Client: The target is an EF-hand domain-containing protein from Pseudomonadota: MYSKVDLAMDLERTLARGFDVFRISKVVFDIYQDHGLEITASMDQVLLTLMAMEEGKEFELTESEFLALISKVKAM

The starting nanobody, numbered sequentially along its chain, is: EVQLVESGGGLVQPGRSLTLSCAASGSTSGIVFNGWYRQAPGKQRELVAAIILDITKYADSVKGRFTISRDNAKNSIYLQMNSLRPEDTALYYCARLRYRGGVNLYWGQGTQVTVSS

The two are predicted to dock like this:
Amino acid sequence: MYSKVDLAMDLERTLARGFDVFRISKVVFDIYQDHGLEITASMDQVLLTLMAMEEGKEFELTESEFLALISKVKAM
Amino acid sequence: EVQLVESGGGLVQPGRSLTLSCAASGSTSGIVFNGWYRQAPGKQRELVAAIILDITKYADSVKGRFTISRDNAKNSIYLQMNSLRPEDTALYYCARLRYRGGVNLYWGQGTQVTVSS
Repeated sequence: MYSKVDLAMDLERTLARGFDVFRISKVVFDIYQDHGLEITASMDQVLLTLMAMEEGKEFELTESEFLALISKVKAM
Repeated sequence: EVQLVESGGGLVQPGRSLTLSCAASGSTSGIVFNGWYRQAPGKQRELVAAIILDITKYADSVKGRFTISRDNAKNSIYLQMNSLRPEDTALYYCARLRYRGGVNLYWGQGTQVTVSS
């Protein structure tokens, strides 16, 4: 079962090669492909928010904001 | 299907405060962004403040003076504007991004804020 801890770990791994909006977006797409039937409403909201970053600069999180988001995922 | 209605604008003196409200109706599923924008005459629309999940963001020109907040029970977003300056004069719009079945950016009609002596 894909958990909030699994989600947080997958998002943290995106930072291994630096903060990159497009890399994060690809990881989100892969999460939906691999675990889509297991995504809860709160996880879905996080994932949609991260996918939306590609839609415009004003929707992008900074690296520090992304780290804060990961912390919130762990506390869900 | 989403409608946004701003209120709270007006004419105020420099240094005073206003609170803008944005009441939303319609579906709340897939909402990933709530924001306040402004457009002054002859200028491009600019983002003033935004909420992305629980993260708040501000334009540099308003940091420390403006505060965005959300009341989910009332499906409403607020902009508290303190220490207003003539440069804050603009038409203020709320906007909402819905990411469901595509990308949909919804706008209100705007509320005028005028800061003048």

Consultant: All structures and binding outcomes here are computational predictions, and none has been measured.

Client: Is predicted binding lower or higher after the binder mutation I55->R?

Consultant: Much lower. In the parent, I55 in CDR2 rests against target L61 and E65. Arginine yields no reliable pose, so I can only infer that a long, charged side chain suits this spot poorly.

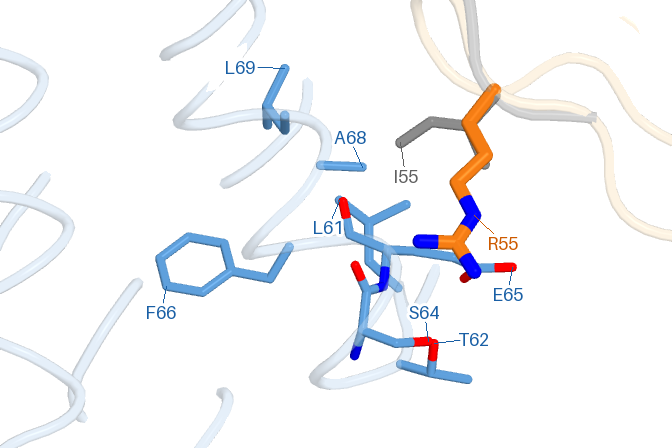
I55->R is overlaid on the parent's pose near target L61 and E65, with the old side chain gray, the new one orange and target residues blue. These views use one predicted model apiece and draw its polar contacts as dashes; some don't hold up in repeat predictions, and the text doesn't count them.

Client: Tell me whether I55->N leaves binding better or worse than the parent's.

Consultant: Far worse, by prediction, and again the binder cannot be placed confidently. Asparagine is close to isoleucine in size but polar, which suggests that the contact with target L61 and E65 needs a nonpolar surface.

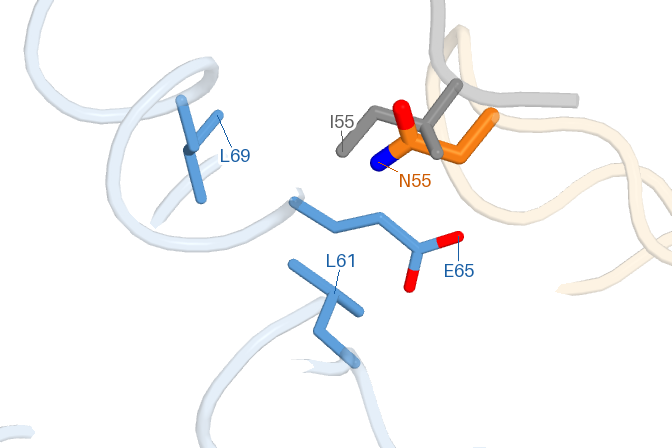
I55->N is shown with target L61, E65 and L69.

Client: Does the V32->W variant retain less predicted affinity than the parent?

Consultant: Yes, it retains less. V32 in CDR1 sits against L48 and T49 on a target helix, whereas tryptophan only grazes target D44, Q45 and L48. The binder shifts, perhaps to accommodate the ring. It picks up other contacts, but its F33 leaves target F59 and its Y37 loses a hydrogen bond to target E58.

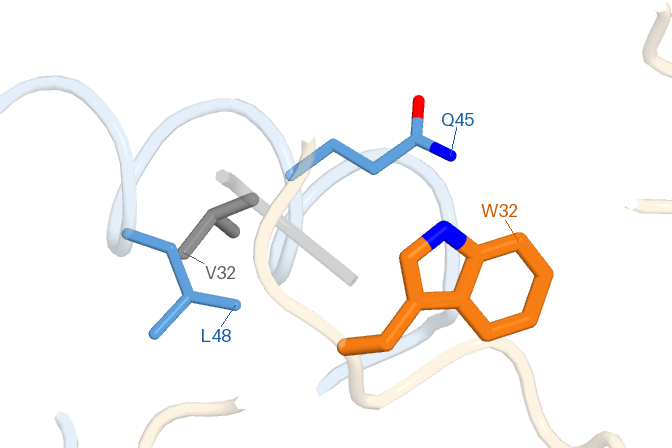
V32->W is shown near target Q45 and L48, with the parent overlaid on the variant's pose.

Client: Would one anticipate V32->Y + V103->H binding less well?

Consultant: Yes, weaker binding is predicted. Tyrosine keeps valine's contacts and reaches target A52, which binder Y99 no longer touches. In CDR3, H103 lies against target E55 as valine does. The tyrosines may compete for space, but neither mutation can be blamed alone.

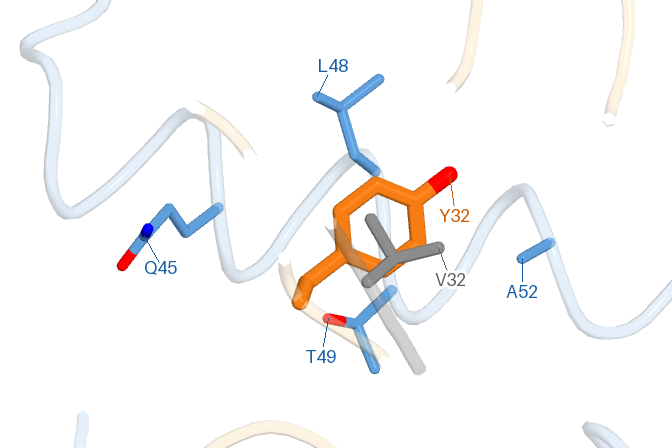
V32->Y is shown with target L48, T49 and A52.

Client: Would I31->L be a step backward?

Consultant: Yes, modelled binding worsens. Either residue at this CDR1 position hydrogen-bonds to target Q45 through its backbone, so the contacts do not explain the loss.

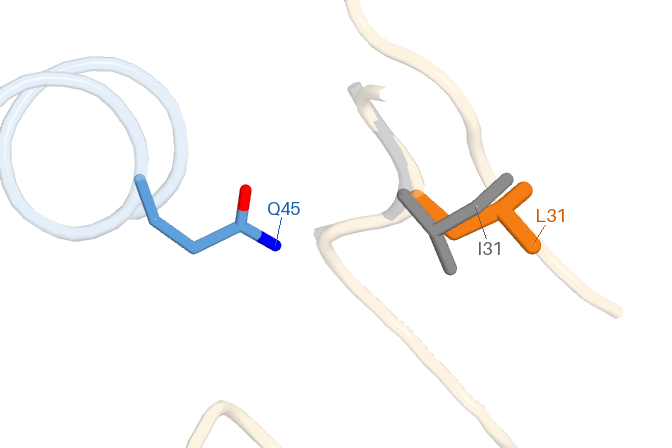
I31->L is shown beside target Q45.

Client: Classify the effect of D54->G on affinity: enhancing, neutral or detrimental?

Consultant: It is predicted to be detrimental. D54 in CDR2 lies against target K72 and forms a salt bridge with it. The glycine variant has no dependable pose; losing the charge pair and loosening the loop are both plausible causes.

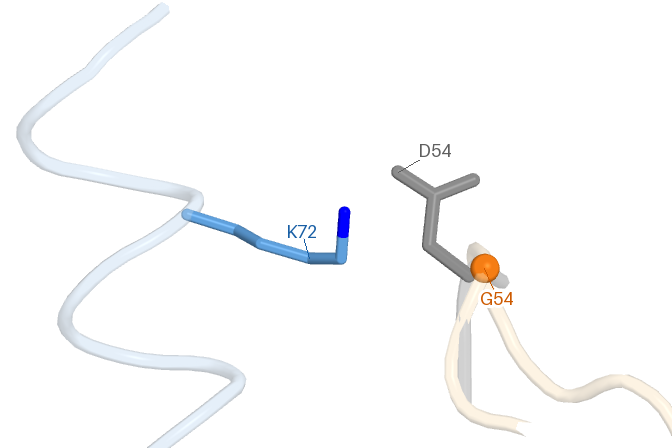
D54->G is shown beside target K72.

Client: Is binding lower or higher after I31->A + I55->T?

Consultant: Much lower in the prediction, with no trustworthy pose in which to trace the parent's contacts with target Q45, L61 and E65. A polar residue at binder position 55 fits the earlier losses there, though alanine may also contribute.

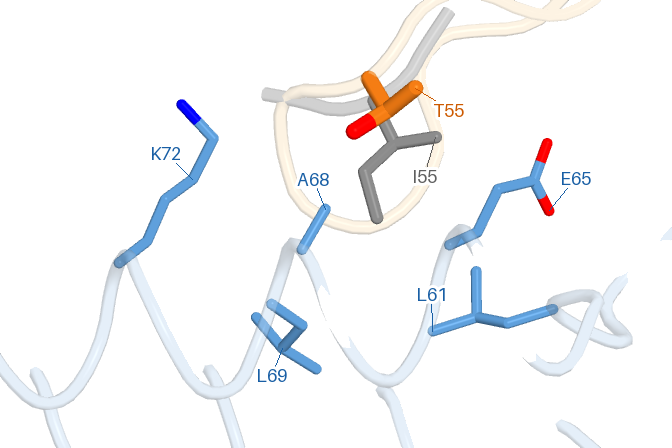
I55->T is overlaid on the parent's pose near target L61, E65 and L69.

Client: Tell me whether T56->H leaves binding better or worse.

Consultant: Better, by prediction, so this variant becomes the parent. Neither residue at this CDR2 position touches the target consistently, leaving the gain unexplained by contacts.

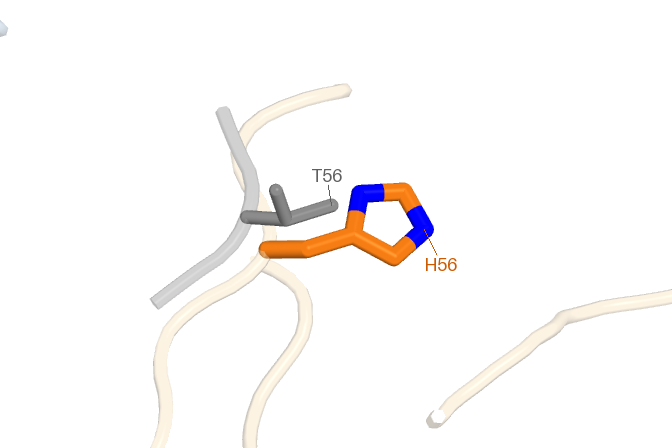
T56->H is shown with no target residue near enough to draw.

Client: Does K57->R + Y99->L retain less affinity than this parent?

Consultant: No, it is predicted to hold more, and both mutations carry forward. In CDR2, arginine keeps lysine's salt bridge to target E65 and hydrogen bond to the target E60 backbone, adding another to the E58 backbone. In CDR3, leucine keeps tyrosine's contacts with target M51 and A52 but gives up L48. Binder R100 also gains a salt bridge to target D44. This variant alone cannot apportion the credit.

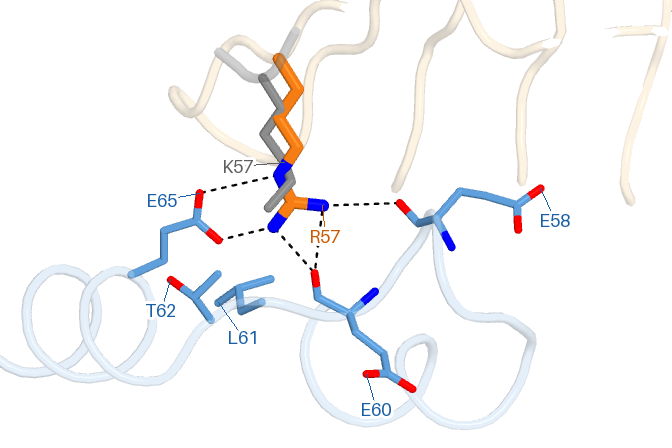
K57->R is shown with target E58, E60 and E65.

Client: Is weaker binding predicted for the reversal R57->K?

Consultant: No, comparable binding is expected, and the parent keeps R57. Lysine drops the bond to the target E58 backbone but still engages E60 and E65. That extra bond apparently matters little, pointing to Y99->L as the main source of the preceding gain.

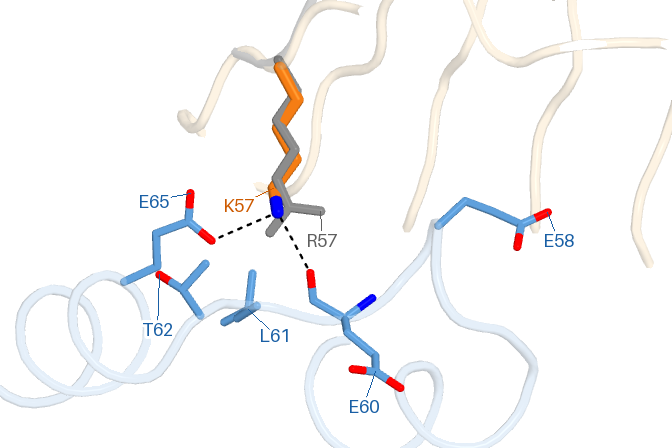
R57->K is shown with target E58, E60 and E65.

Client: Would R57->E be a step backward?

Consultant: Yes, predicted binding worsens sharply. The salt bridge and both hydrogen bonds to the target backbone disappear, and a negative charge now sits near target E65. Repulsion in this acidic patch probably compounds the loss.

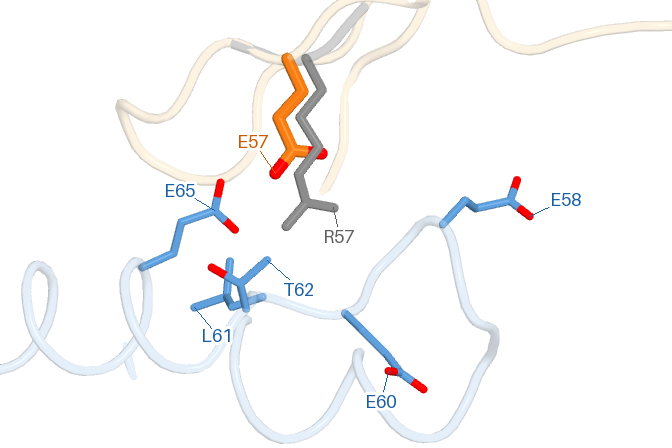
R57->E is shown with target E58, E60 and E65.

Client: How would you classify L97->W: enhancing, neutral or detrimental?

Consultant: Strongly detrimental to computed affinity. L97 in CDR3 makes a hydrophobic contact with target F59. Tryptophan may be too large for that space, although without a credible pose this remains an inference.

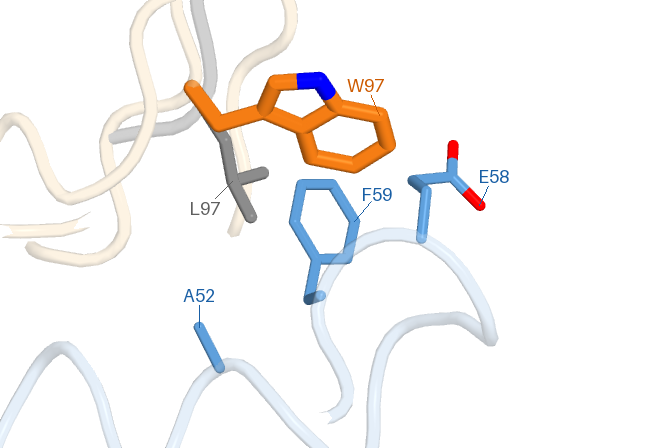
L97->W is shown with target A52, E58 and F59.

Client: Is binding lower or higher after L99->M?

Consultant: Higher, as modelled, and this becomes the parent. Methionine preserves leucine's contacts with target M51 and A52 and also reaches L48. Its flexible, unbranched chain probably follows this nonpolar helix face better than leucine or the original rigid tyrosine.

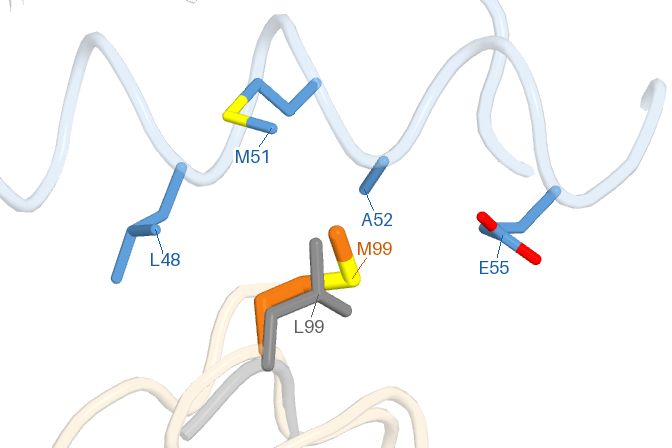
L99->M is shown with target L48, M51 and A52.

Client: Tell me whether G30->L makes binding better or worse.

Consultant: Worse, in the prediction. G30 in CDR1 only brushes target L48; leucine settles against it, and binder L105 gains contact with target F59. The added contacts do not explain the loss, though the loop may need glycine's backbone freedom.

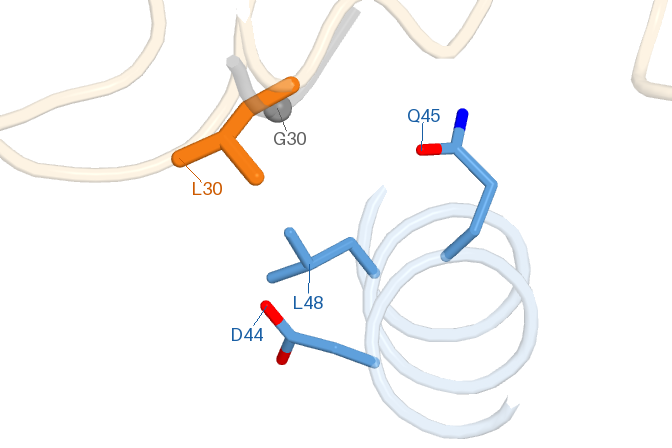
G30->L is shown with target D44, Q45 and L48.

Client: Does I31->H retain less affinity than the parent?

Consultant: Yes, it is expected to retain less. The backbone hydrogen bond to target Q45 persists, so, as with leucine, the contacts offer no reason for preferring isoleucine.

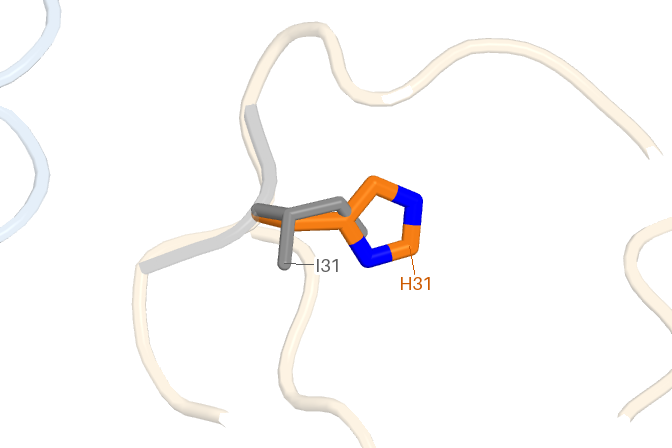
I31->H is shown with no target residue near enough to draw.

Client: Would one anticipate R57->H + L105->K binding less well?

Consultant: Yes, weaker binding is predicted. Histidine touches and hydrogen-bonds to target E65 but lacks arginine's salt bridge and bonds to the target backbone. In CDR3, L105 scarcely reaches target F59, while lysine lies against it and pairs with target E58. Losses at binder position 57 may outweigh that new salt bridge, but the effects are not separated.

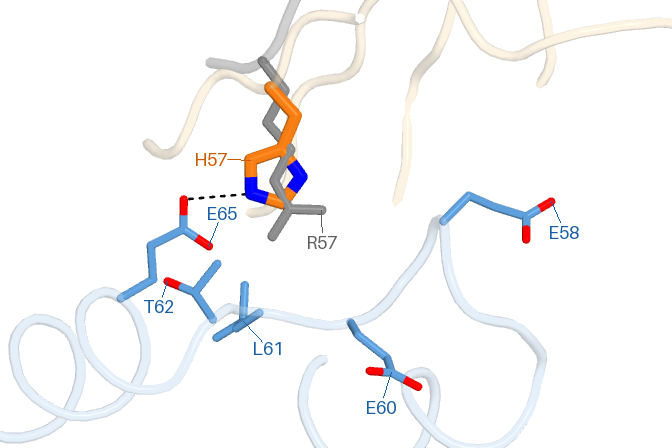
R57->H is shown with target E58, E60 and E65.

Client: Would V32->Y on its own be a step backward?

Consultant: Yes, a large one for predicted binding. Tyrosine touches target Q45 and L48 instead of L48 and T49. Binder I31 loses its bond to target Q45, while binder I52 and L53 part from target F59 and L69, respectively. Like tryptophan, tyrosine seems too bulky to let the binder seat closely.

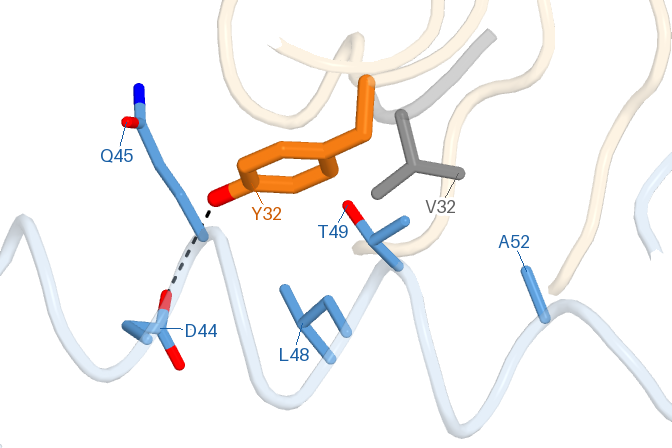
V32->Y is shown with target Q45, L48 and T49.

Client: Is I52->Y + L53->K enhancing, neutral or detrimental?

Consultant: Severely detrimental to predicted affinity, with no reliable pose. In the parent's CDR2, I52 meets target F59 and L61, and L53 meets target Q45, T49 and L69. Extra bulk, a charge on this largely nonpolar surface, or both could be responsible.

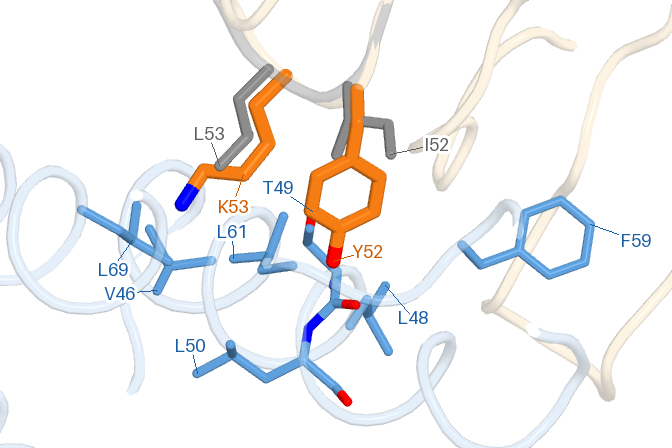
I52->Y + L53->K is overlaid on the parent's pose near target T49, F59, L61 and L69.

Client: Is binding lower or higher after I31->F + M99->L?

Consultant: Much lower, as computed. Leucine gives up methionine's contact with target L48, undoing an earlier gain. Phenylalanine keeps the backbone bond to target Q45, yet may add to the loss, given how other replacements of binder I31 fare.

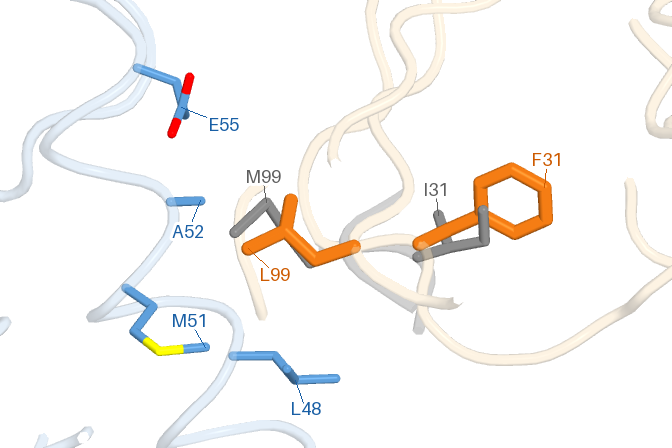
I31->F + M99->L is shown with target L48, M51 and A52.

Client: Which design ranks best overall?

Consultant: The one carrying T56->H + K57->R + Y99->M, which has a confidently modelled interface and is predicted to bind far better than the start: EVQLVESGGGLVQPGRSLTLSCAASGSTSGIVFNGWYRQAPGKQRELVAAIILDIHRYADSVKGRFTISRDNAKNSIYLQMNSLRPEDTALYYCARLRMRGGVNLYWGQGTQVTVSS

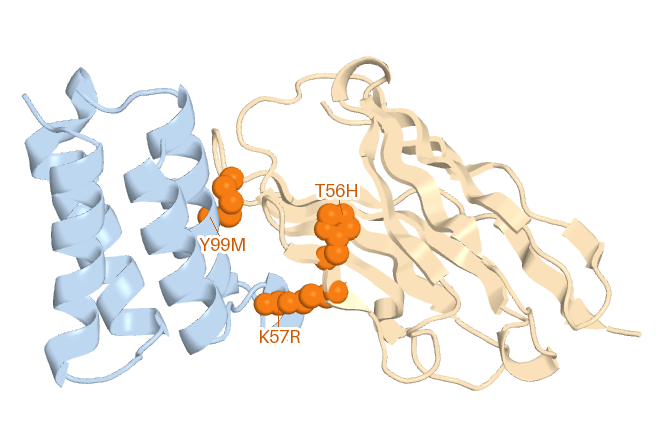
The final complex is shown with the target pale blue, the binder pale orange and side chains that differ from the start as orange spheres.

Client: What does this target want from a binder?

Consultant: The predictions favor moderately sized nonpolar side chains against its helices and the adjoining loop. Binder V32 and M99 cover target L48, T49, M51 and A52; binder F33, I52 and L97 gather around target F59; and binder L53 and I55 rest on target L69 and E65, respectively.

Around that core, they favor complementary charges: arginine or lysine at binder position 57 for target E65, and binder D54 for target K72. The model also pairs binder R100 with target D44 and hydrogen-bonds framework Y37 to target E58. Binder G30, I31 and H56 are preferred for reasons the contacts leave open.

On the binder, the predictions argue against large aromatic rings at 32 or 97, polar or charged residues at 55, and a negative charge at 57. Extra contacts alone do not ensure better predicted binding.